Engineer: The target is a DNA-binding phage protein from Pseudomonadota. The site is a mostly helical surface near its N-terminal end, mixing hydrophobic and charged side chains.

Target sequence: MPLTRHFKHTVVERVERDPAFAKALLDEAATLFLNGETETARVILRDLVNATLGFEQLAAVTAKPSKSLHRMLSPKGNPNMDNLAAIFCAIRQQLGVGLEVHATEIQAV

Starting minibinder, 85 residues: SEEELIDYIEELAEKQTVEAGAEEYLKSEEIRRALRAIFEALVAKKSARIELEFYRALDEALDEAGSAEEYLEALREIYQDILAQ

Predicted structure:
Amino acid sequence: MPLTRHFKHTVVERVERDPAFAKALLDEAATLFLNGETETARVILRDLVNATLGFEQLAAVTAKPSKSLHRMLSPKGNPNMDNLAAIFCAIRQQLGVGLEVHATEIQAV
Amino acid sequence: SEEELIDYIEELAEKQTVEAGAEEYLKSEEIRRALRAIFEALVAKKSARIELEFYRALDEALDEAGSAEEYLEALREIYQDILAQ
Repeated sequence: MPLTRHFKHTVVERVERDPAFAKALLDEAATLFLNGETETARVILRDLVNATLGFEQLAAVTAKPSKSLHRMLSPKGNPNMDNLAAIFCAIRQQLGVGLEVHATEIQAV
Repeated sequence: SEEELIDYIEELAEKQTVEAGAEEYLKSEEIRRALRAIFEALVAKKSARIELEFYRALDEALDEAGSAEEYLEALREIYQDILAQ
């Protein structure tokens, strides 16, 4: 029998206590996506949605079914460009931020 | 802040361990030290992704551990995983 029973995910609690954490996660998700790490990016985006607006509000804002959004951000998800952009836009607007991307030189090791 | 986060995690664990006996108090001090060590490692890594992975691992440990000792061992494994990153 488990020692505890969870009623709320720890990630959600962390974001509620420190919005800067959510902003940092959004930055990393965008960076991972743009650098080809799409599965990791989807996992972070799913956690961000759960910790911020939730899938019900995401569905309302994007005008897409909640079931479809869950599938898009699942391990086997493959959202198209417009759907992914809508998801990023909903999260950034919830957080009150804009995203800015700068290409950097490939690091010399 | 660090103290606020550790206090919160401890409050969550205490609230969820209502079934734990009074003898768990001694293990609580070891758990607090383990969480402080993890937090120091997270600060040193300066990565939101590593911190997110910690919270997932913490959720799994809280859900799966059947005793304070199992929870403490899970925290020690999490600490080592963070250091290896």

Analyst: Every structure and binding outcome here is a prediction from a model, not a measurement. Each mutant is compared with the reference, the best design so far. Initially that is the starting design, which has no reliable placement on the target.

Engineer: What does D59H, in binder helix 4, do?

Analyst: Predicted affinity falls. An acid gives way to histidine, but neither design docks convincingly, so contacts cannot explain the loss.

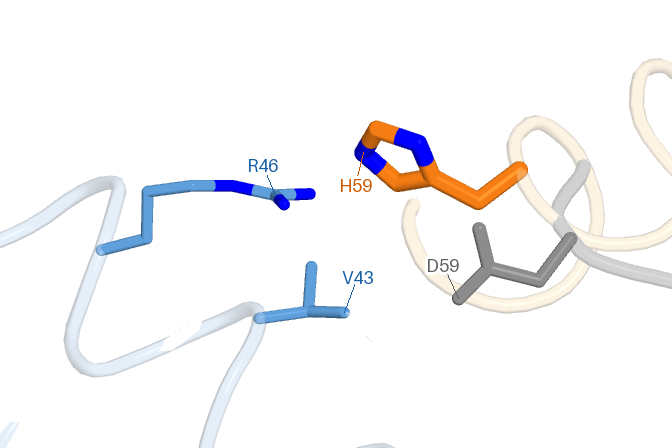
D59H near target Val43 and Arg46, with the old binder overlaid on the new pose, the old side chain gray, the new orange and target residues blue. Throughout, dashed lines are the polar contacts of just the one model drawn; the text follows the consensus of the predictions, so the two can differ.

Engineer: And E51F/D63F, on the same helix?

Analyst: Predicted binding is weaker. Trading these acids for aromatic rings leaves the pose uncertain, and their effects cannot be separated.

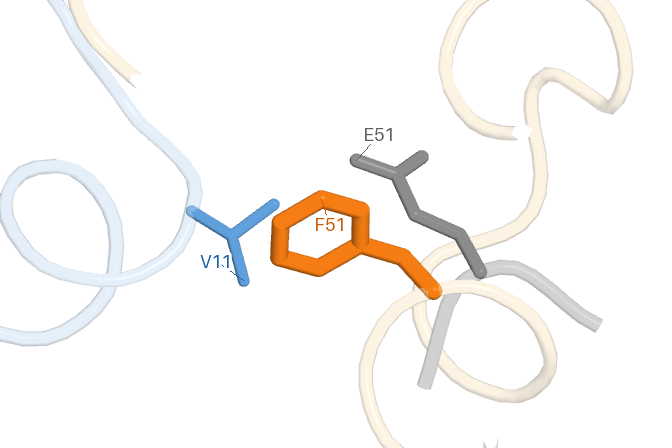
E51F near target Val11, with the old binder overlaid on the new pose.

Engineer: What about Y8F, in helix 1?

Analyst: Predicted affinity rises, and this mutant becomes the reference. A credible pose emerges, with binder Phe8 against target Thr10, Glu13, Arg14 and Arg17. Dropping the hydroxyl may let the ring fit more easily along those side chains.

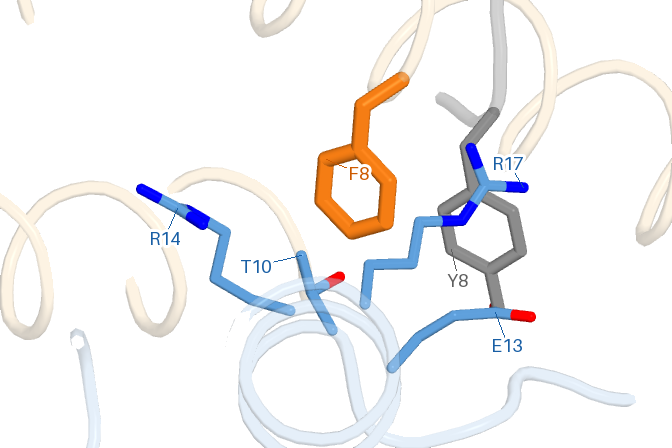
Y8F with target Thr10, Glu13, Arg14 and Arg17.

Engineer: How does E51Q/D59P, in helix 4, compare?

Analyst: It lowers predicted affinity. Binder Gln51 still touches target Phe21, but Glu51's salt bridge to target Arg14 becomes a hydrogen bond. Binder Pro59 gives up Asp59's hydrogen bonds to target Thr10 and meets Leu3 and His6 in a shifted pose. The lost charge pair could be responsible, as could proline straining the helix.

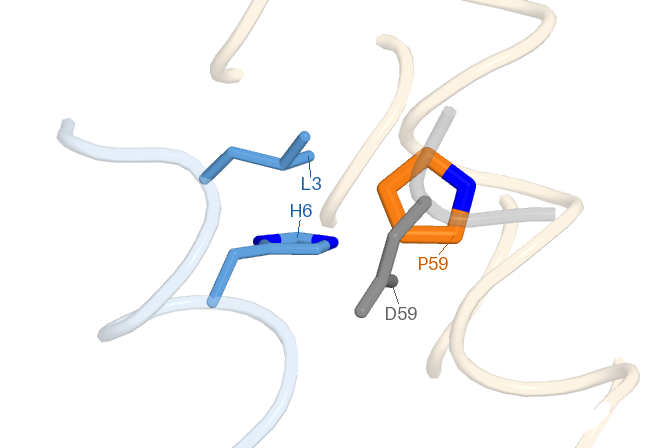
D59P with target Leu3 and His6, the old binder overlaid on the new pose.

Engineer: What happens with K27E/A68P, in helices 2 and 5?

Analyst: Predicted binding is much stronger, and both substitutions join Phe8 in the reference. Neither position touches the target consistently, before or after. Yet the binder repositions, bringing its Leu52, Tyr55 and Arg56 onto target Phe7, while Tyr55 leaves target Phe21. The effect seems indirect, and neither substitution can be credited alone.

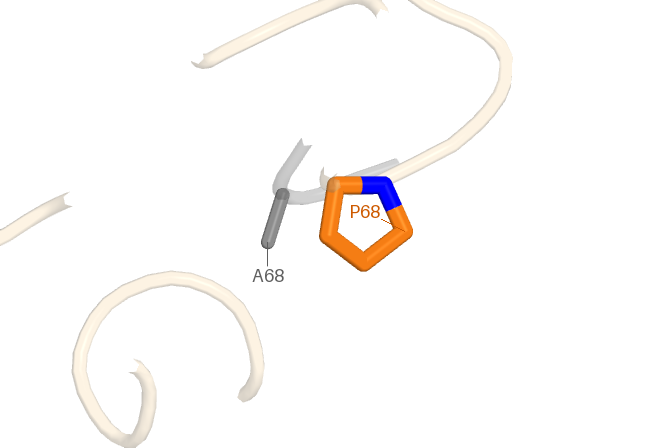
A68P, with the old binder overlaid on the new pose and no target residue near enough to draw.

Engineer: Back in helix 1, what does F8H do?

Analyst: Predicted affinity rises, so His8 enters the reference. Binder Phe8 lies against target Glu13, Arg14 and Arg17, whereas histidine concentrates on Arg17, both packing and hydrogen bonding. Binder Lys15 also gains contact with target Glu13. A compact ring that can accept a hydrogen bond plausibly suits this polar patch better than phenylalanine or the longer tyrosine.

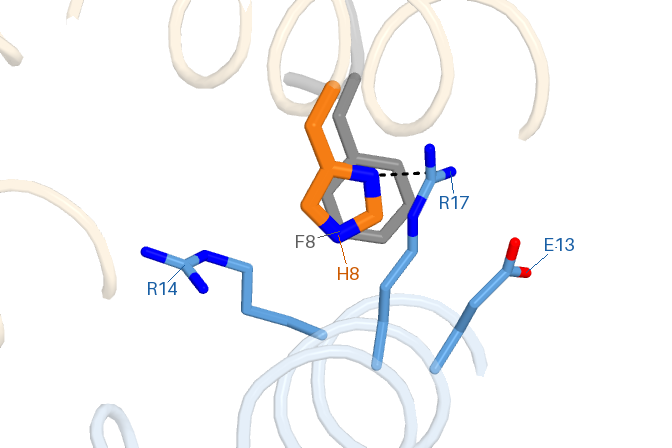
F8H with target Glu13, Arg14 and Arg17.

Engineer: And Y55M, in helix 4?

Analyst: Predicted affinity falls sharply. Binder Tyr55 rests on target Phe7 and Thr10, and methionine reaches these plus Val11, Arg14 and Phe21. However, packing disappears between binder Gln16 and target His6, and between binder Glu51 and target Arg14. A flexible chain may touch more without supporting the interface as the ring does.

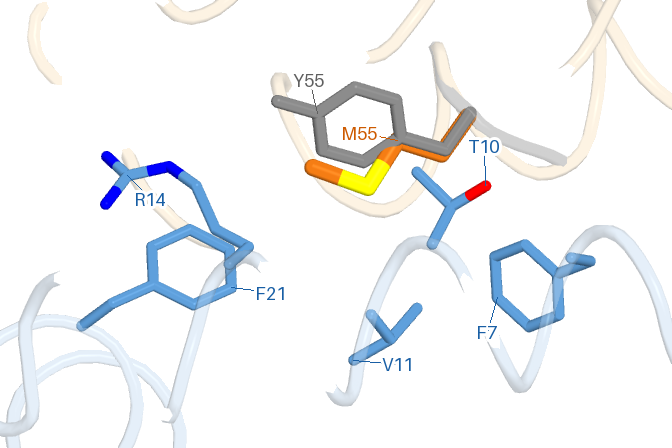
Y55M with target Phe7, Thr10, Val11, Arg14 and Phe21.

Engineer: What about A48P, at the start of helix 4?

Analyst: Predicted binding is far weaker. Binder Ala48 nestles against target Phe21, Ala24 and Leu25, and its backbone hydrogen bonds to target Glu28. Proline retains only the Ala24 contact, and the pose moves. Its lack of a backbone amide hydrogen probably explains the missing bond.

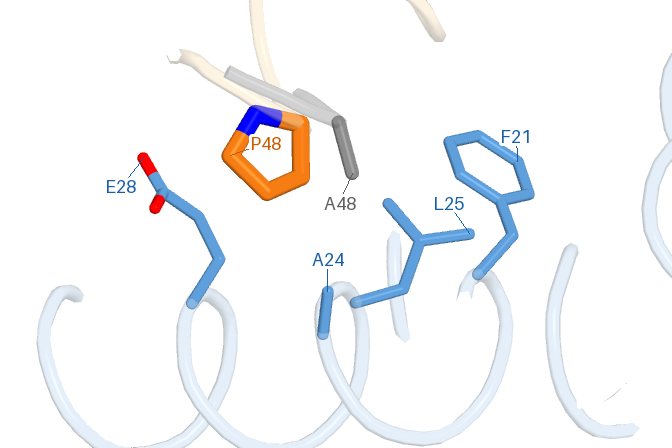
A48P with target Phe21, Ala24, Leu25 and Glu28.

Engineer: How does A20M, in binder helix 1, fare?

Analyst: Predicted affinity is essentially unchanged, so the reference stays. Binder Ala20 only grazes target His6, while methionine sits against it and binder Glu19 adds a hydrogen bond to it. Extra contact here apparently offers little.

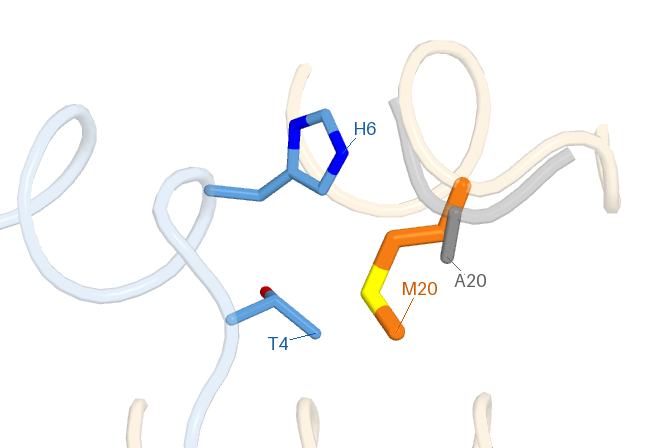
A20M with target Thr4 and His6.

Engineer: What does Y55L do in helix 4?

Analyst: It brings a large fall in predicted affinity. Leucine touches target Phe7 and Thr10 just as tyrosine does, so the contacts alone do not explain it. Taken with methionine, it suggests that hydrophobicity is not enough here.

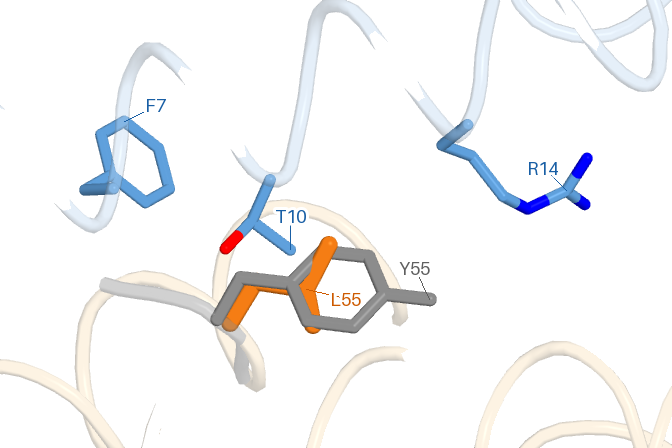
Y55L with target Phe7, Thr10 and Arg14.

Engineer: And E11R, in helix 1?

Analyst: Predicted binding weakens. Binder Glu11 forms a salt bridge with target Arg17, despite lying near the similarly charged target Glu13. Arginine finds no lasting partner, and binder His8 loses its hydrogen bond to Arg17 too. The attraction to Arg17 seems to outweigh the repulsion from Glu13.

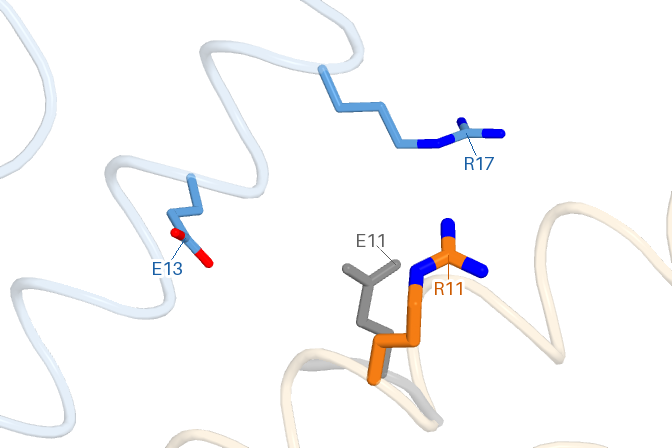
E11R with target Glu13 and Arg17.

Engineer: What about S47H/Y55R, in a loop and the adjoining helix 4?

Analyst: Predicted affinity falls steeply. In the reference, binder Ser47 hydrogen bonds to target Glu28 and binder Tyr55 lies on target Phe7 and Thr10, but the mutant cannot be placed reliably. Losing the serine bond or putting charge beside Phe7 could each contribute.

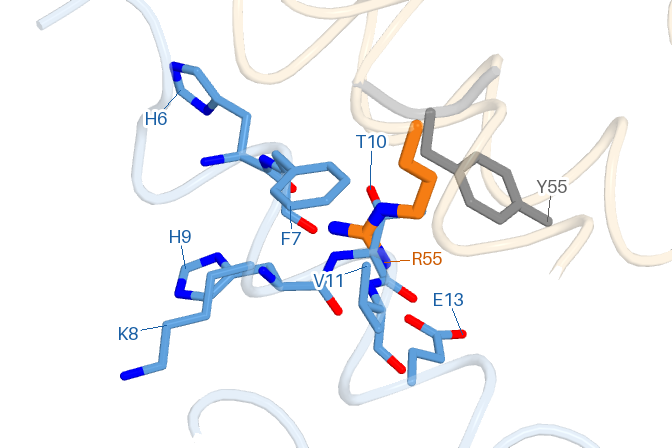
Y55R, with the mutant overlaid on the earlier pose beside target His6, Phe7, Lys8, His9, Thr10, Val11 and Glu13.

Engineer: How does E19T, in helix 1, compare?

Analyst: Predicted binding holds about level, and the reference keeps Glu19. Either side chain touches target His6. Binder Gln16 gains contact with target Phe7 and binder Asp59 with His6, while binder Leu52 and Tyr55 lose their packing against Phe7. These changes may offset one another.

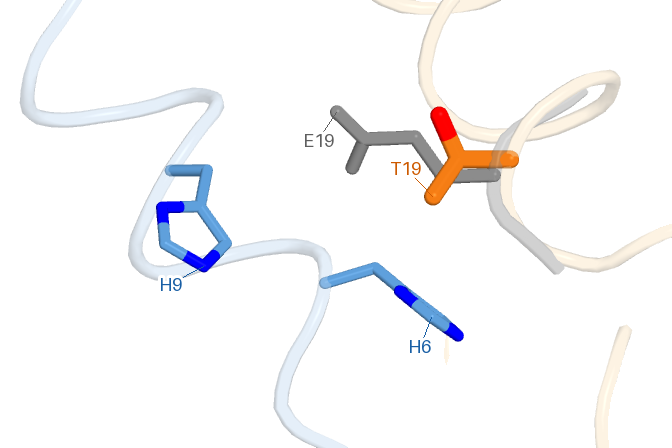
E19T with target His6 and His9.

Engineer: What happens with Y55H/D59Y, both in helix 4?

Analyst: Predicted binding is much weaker. Binder His55 keeps tyrosine's partners, target Phe7 and Thr10. Binder Tyr59 loses Asp59's hydrogen bond to target Thr4, instead lying against Leu3, His6 and Phe7 and bonding to Thr10 and the His6 backbone. Binder Gln16 loses its own bond to Thr10, so Tyr59 may be displacing a useful partner, though either substitution could cause the fall.

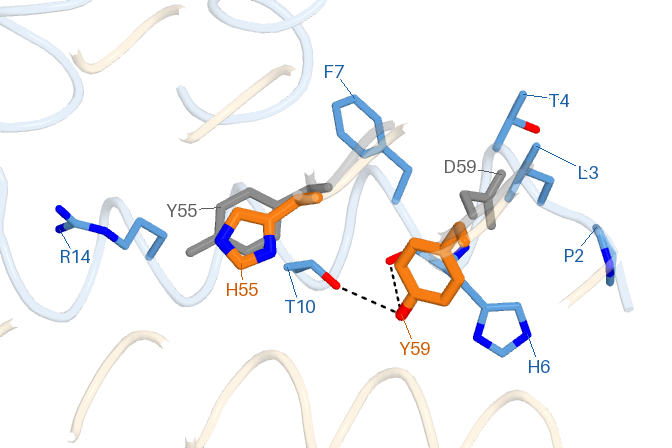
Y55H/D59Y with target Pro2, Leu3, Thr4, His6, Phe7, Thr10 and Arg14.

Engineer: And A48F, at that helix's start?

Analyst: Predicted affinity falls a long way. Phenylalanine keeps alanine's contacts with target Phe21 and Ala24 and reaches target Ala20, but loses Leu25 and the backbone bond to Glu28. Binder Ser47 also lets go of Glu28. The ring probably cannot fit where a methyl group does.

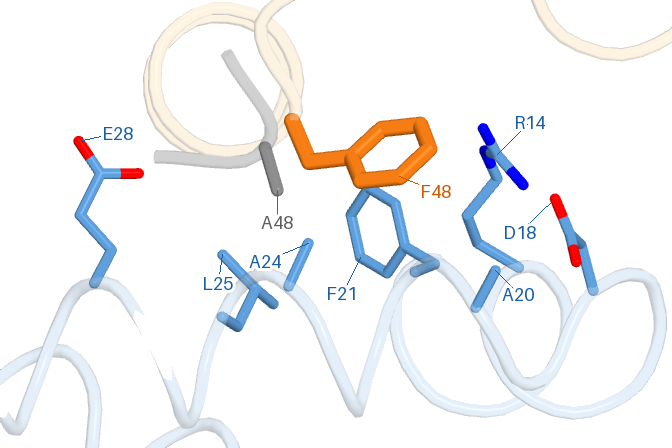
A48F with target Arg14, Asp18, Ala20, Phe21, Ala24, Leu25 and Glu28.

Engineer: What does R56W, midway along helix 4, do?

Analyst: Predicted binding is weaker. Binder Arg56 touches target Phe7 and forms a salt bridge with target Asp47, although the target's positive Arg46 is close. Tryptophan keeps Phe7, spreads onto target Thr40, Val43 and Ile44, and hydrogen bonds to Asp47. Meanwhile binder His8 and Glu11 lose their polar links to target Arg17. The added packing apparently fails to repay the lost polar interactions.

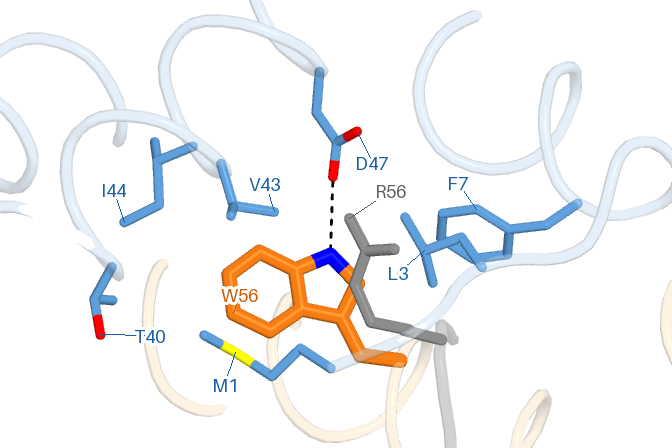
R56W with target Met1, Leu3, Phe7, Thr40, Val43, Ile44 and Asp47.

Engineer: Which design is best overall?

Analyst: The one carrying Y8H/K27E/A68P, with His8 reached by way of phenylalanine. Its predicted binding is far stronger than the starting design's, and its interface is modelled with confidence.

Final sequence: SEEELIDHIEELAEKQTVEAGAEEYLESEEIRRALRAIFEALVAKKSARIELEFYRALDEALDEAGSPEEYLEALREIYQDILAQ

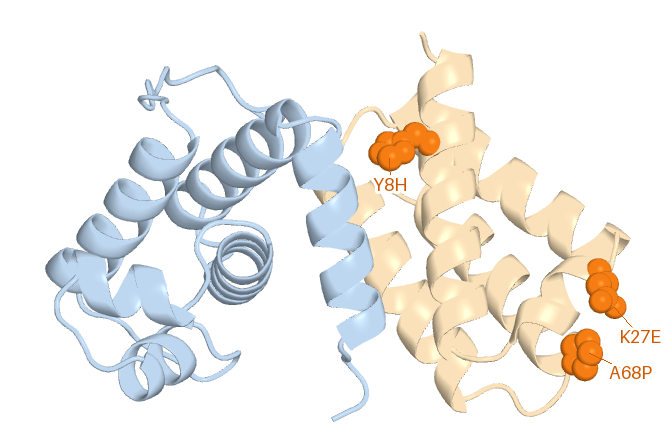
The final complex, with the target pale blue, the binder pale orange and side chains that differ from the start as orange spheres.

Engineer: So what does this target want from a binder?

Analyst: The predictions favor a helix laid along the target's hydrophobic Phe7, Val11, Phe21 and Leu25. Binder helix 4 supplies a small Ala48 with a free backbone amide, an aliphatic Leu52, and Tyr55, which neither methionine nor leucine can replace.

Around that core, they favor complementary polar groups. Binder His8 and Glu11 engage target Arg17, binder Lys15 meets target Glu13, and binder Glu51 pairs with target Arg14. Binder Ser47 and Arg49 hold target Glu28, and binder Arg56 pairs with target Asp47. Binder Gln16 and Asp59 hydrogen bond to target Thr10 and Thr4, respectively. Away from the interface, binder Glu27 and Pro68 are favored as a pair.

They disfavor proline or a bulky ring at binder position 48, charge reversal at 11, and trading the salt bridge at 56 for aromatic packing. Extra contact around target His6 brings no clear predicted gain.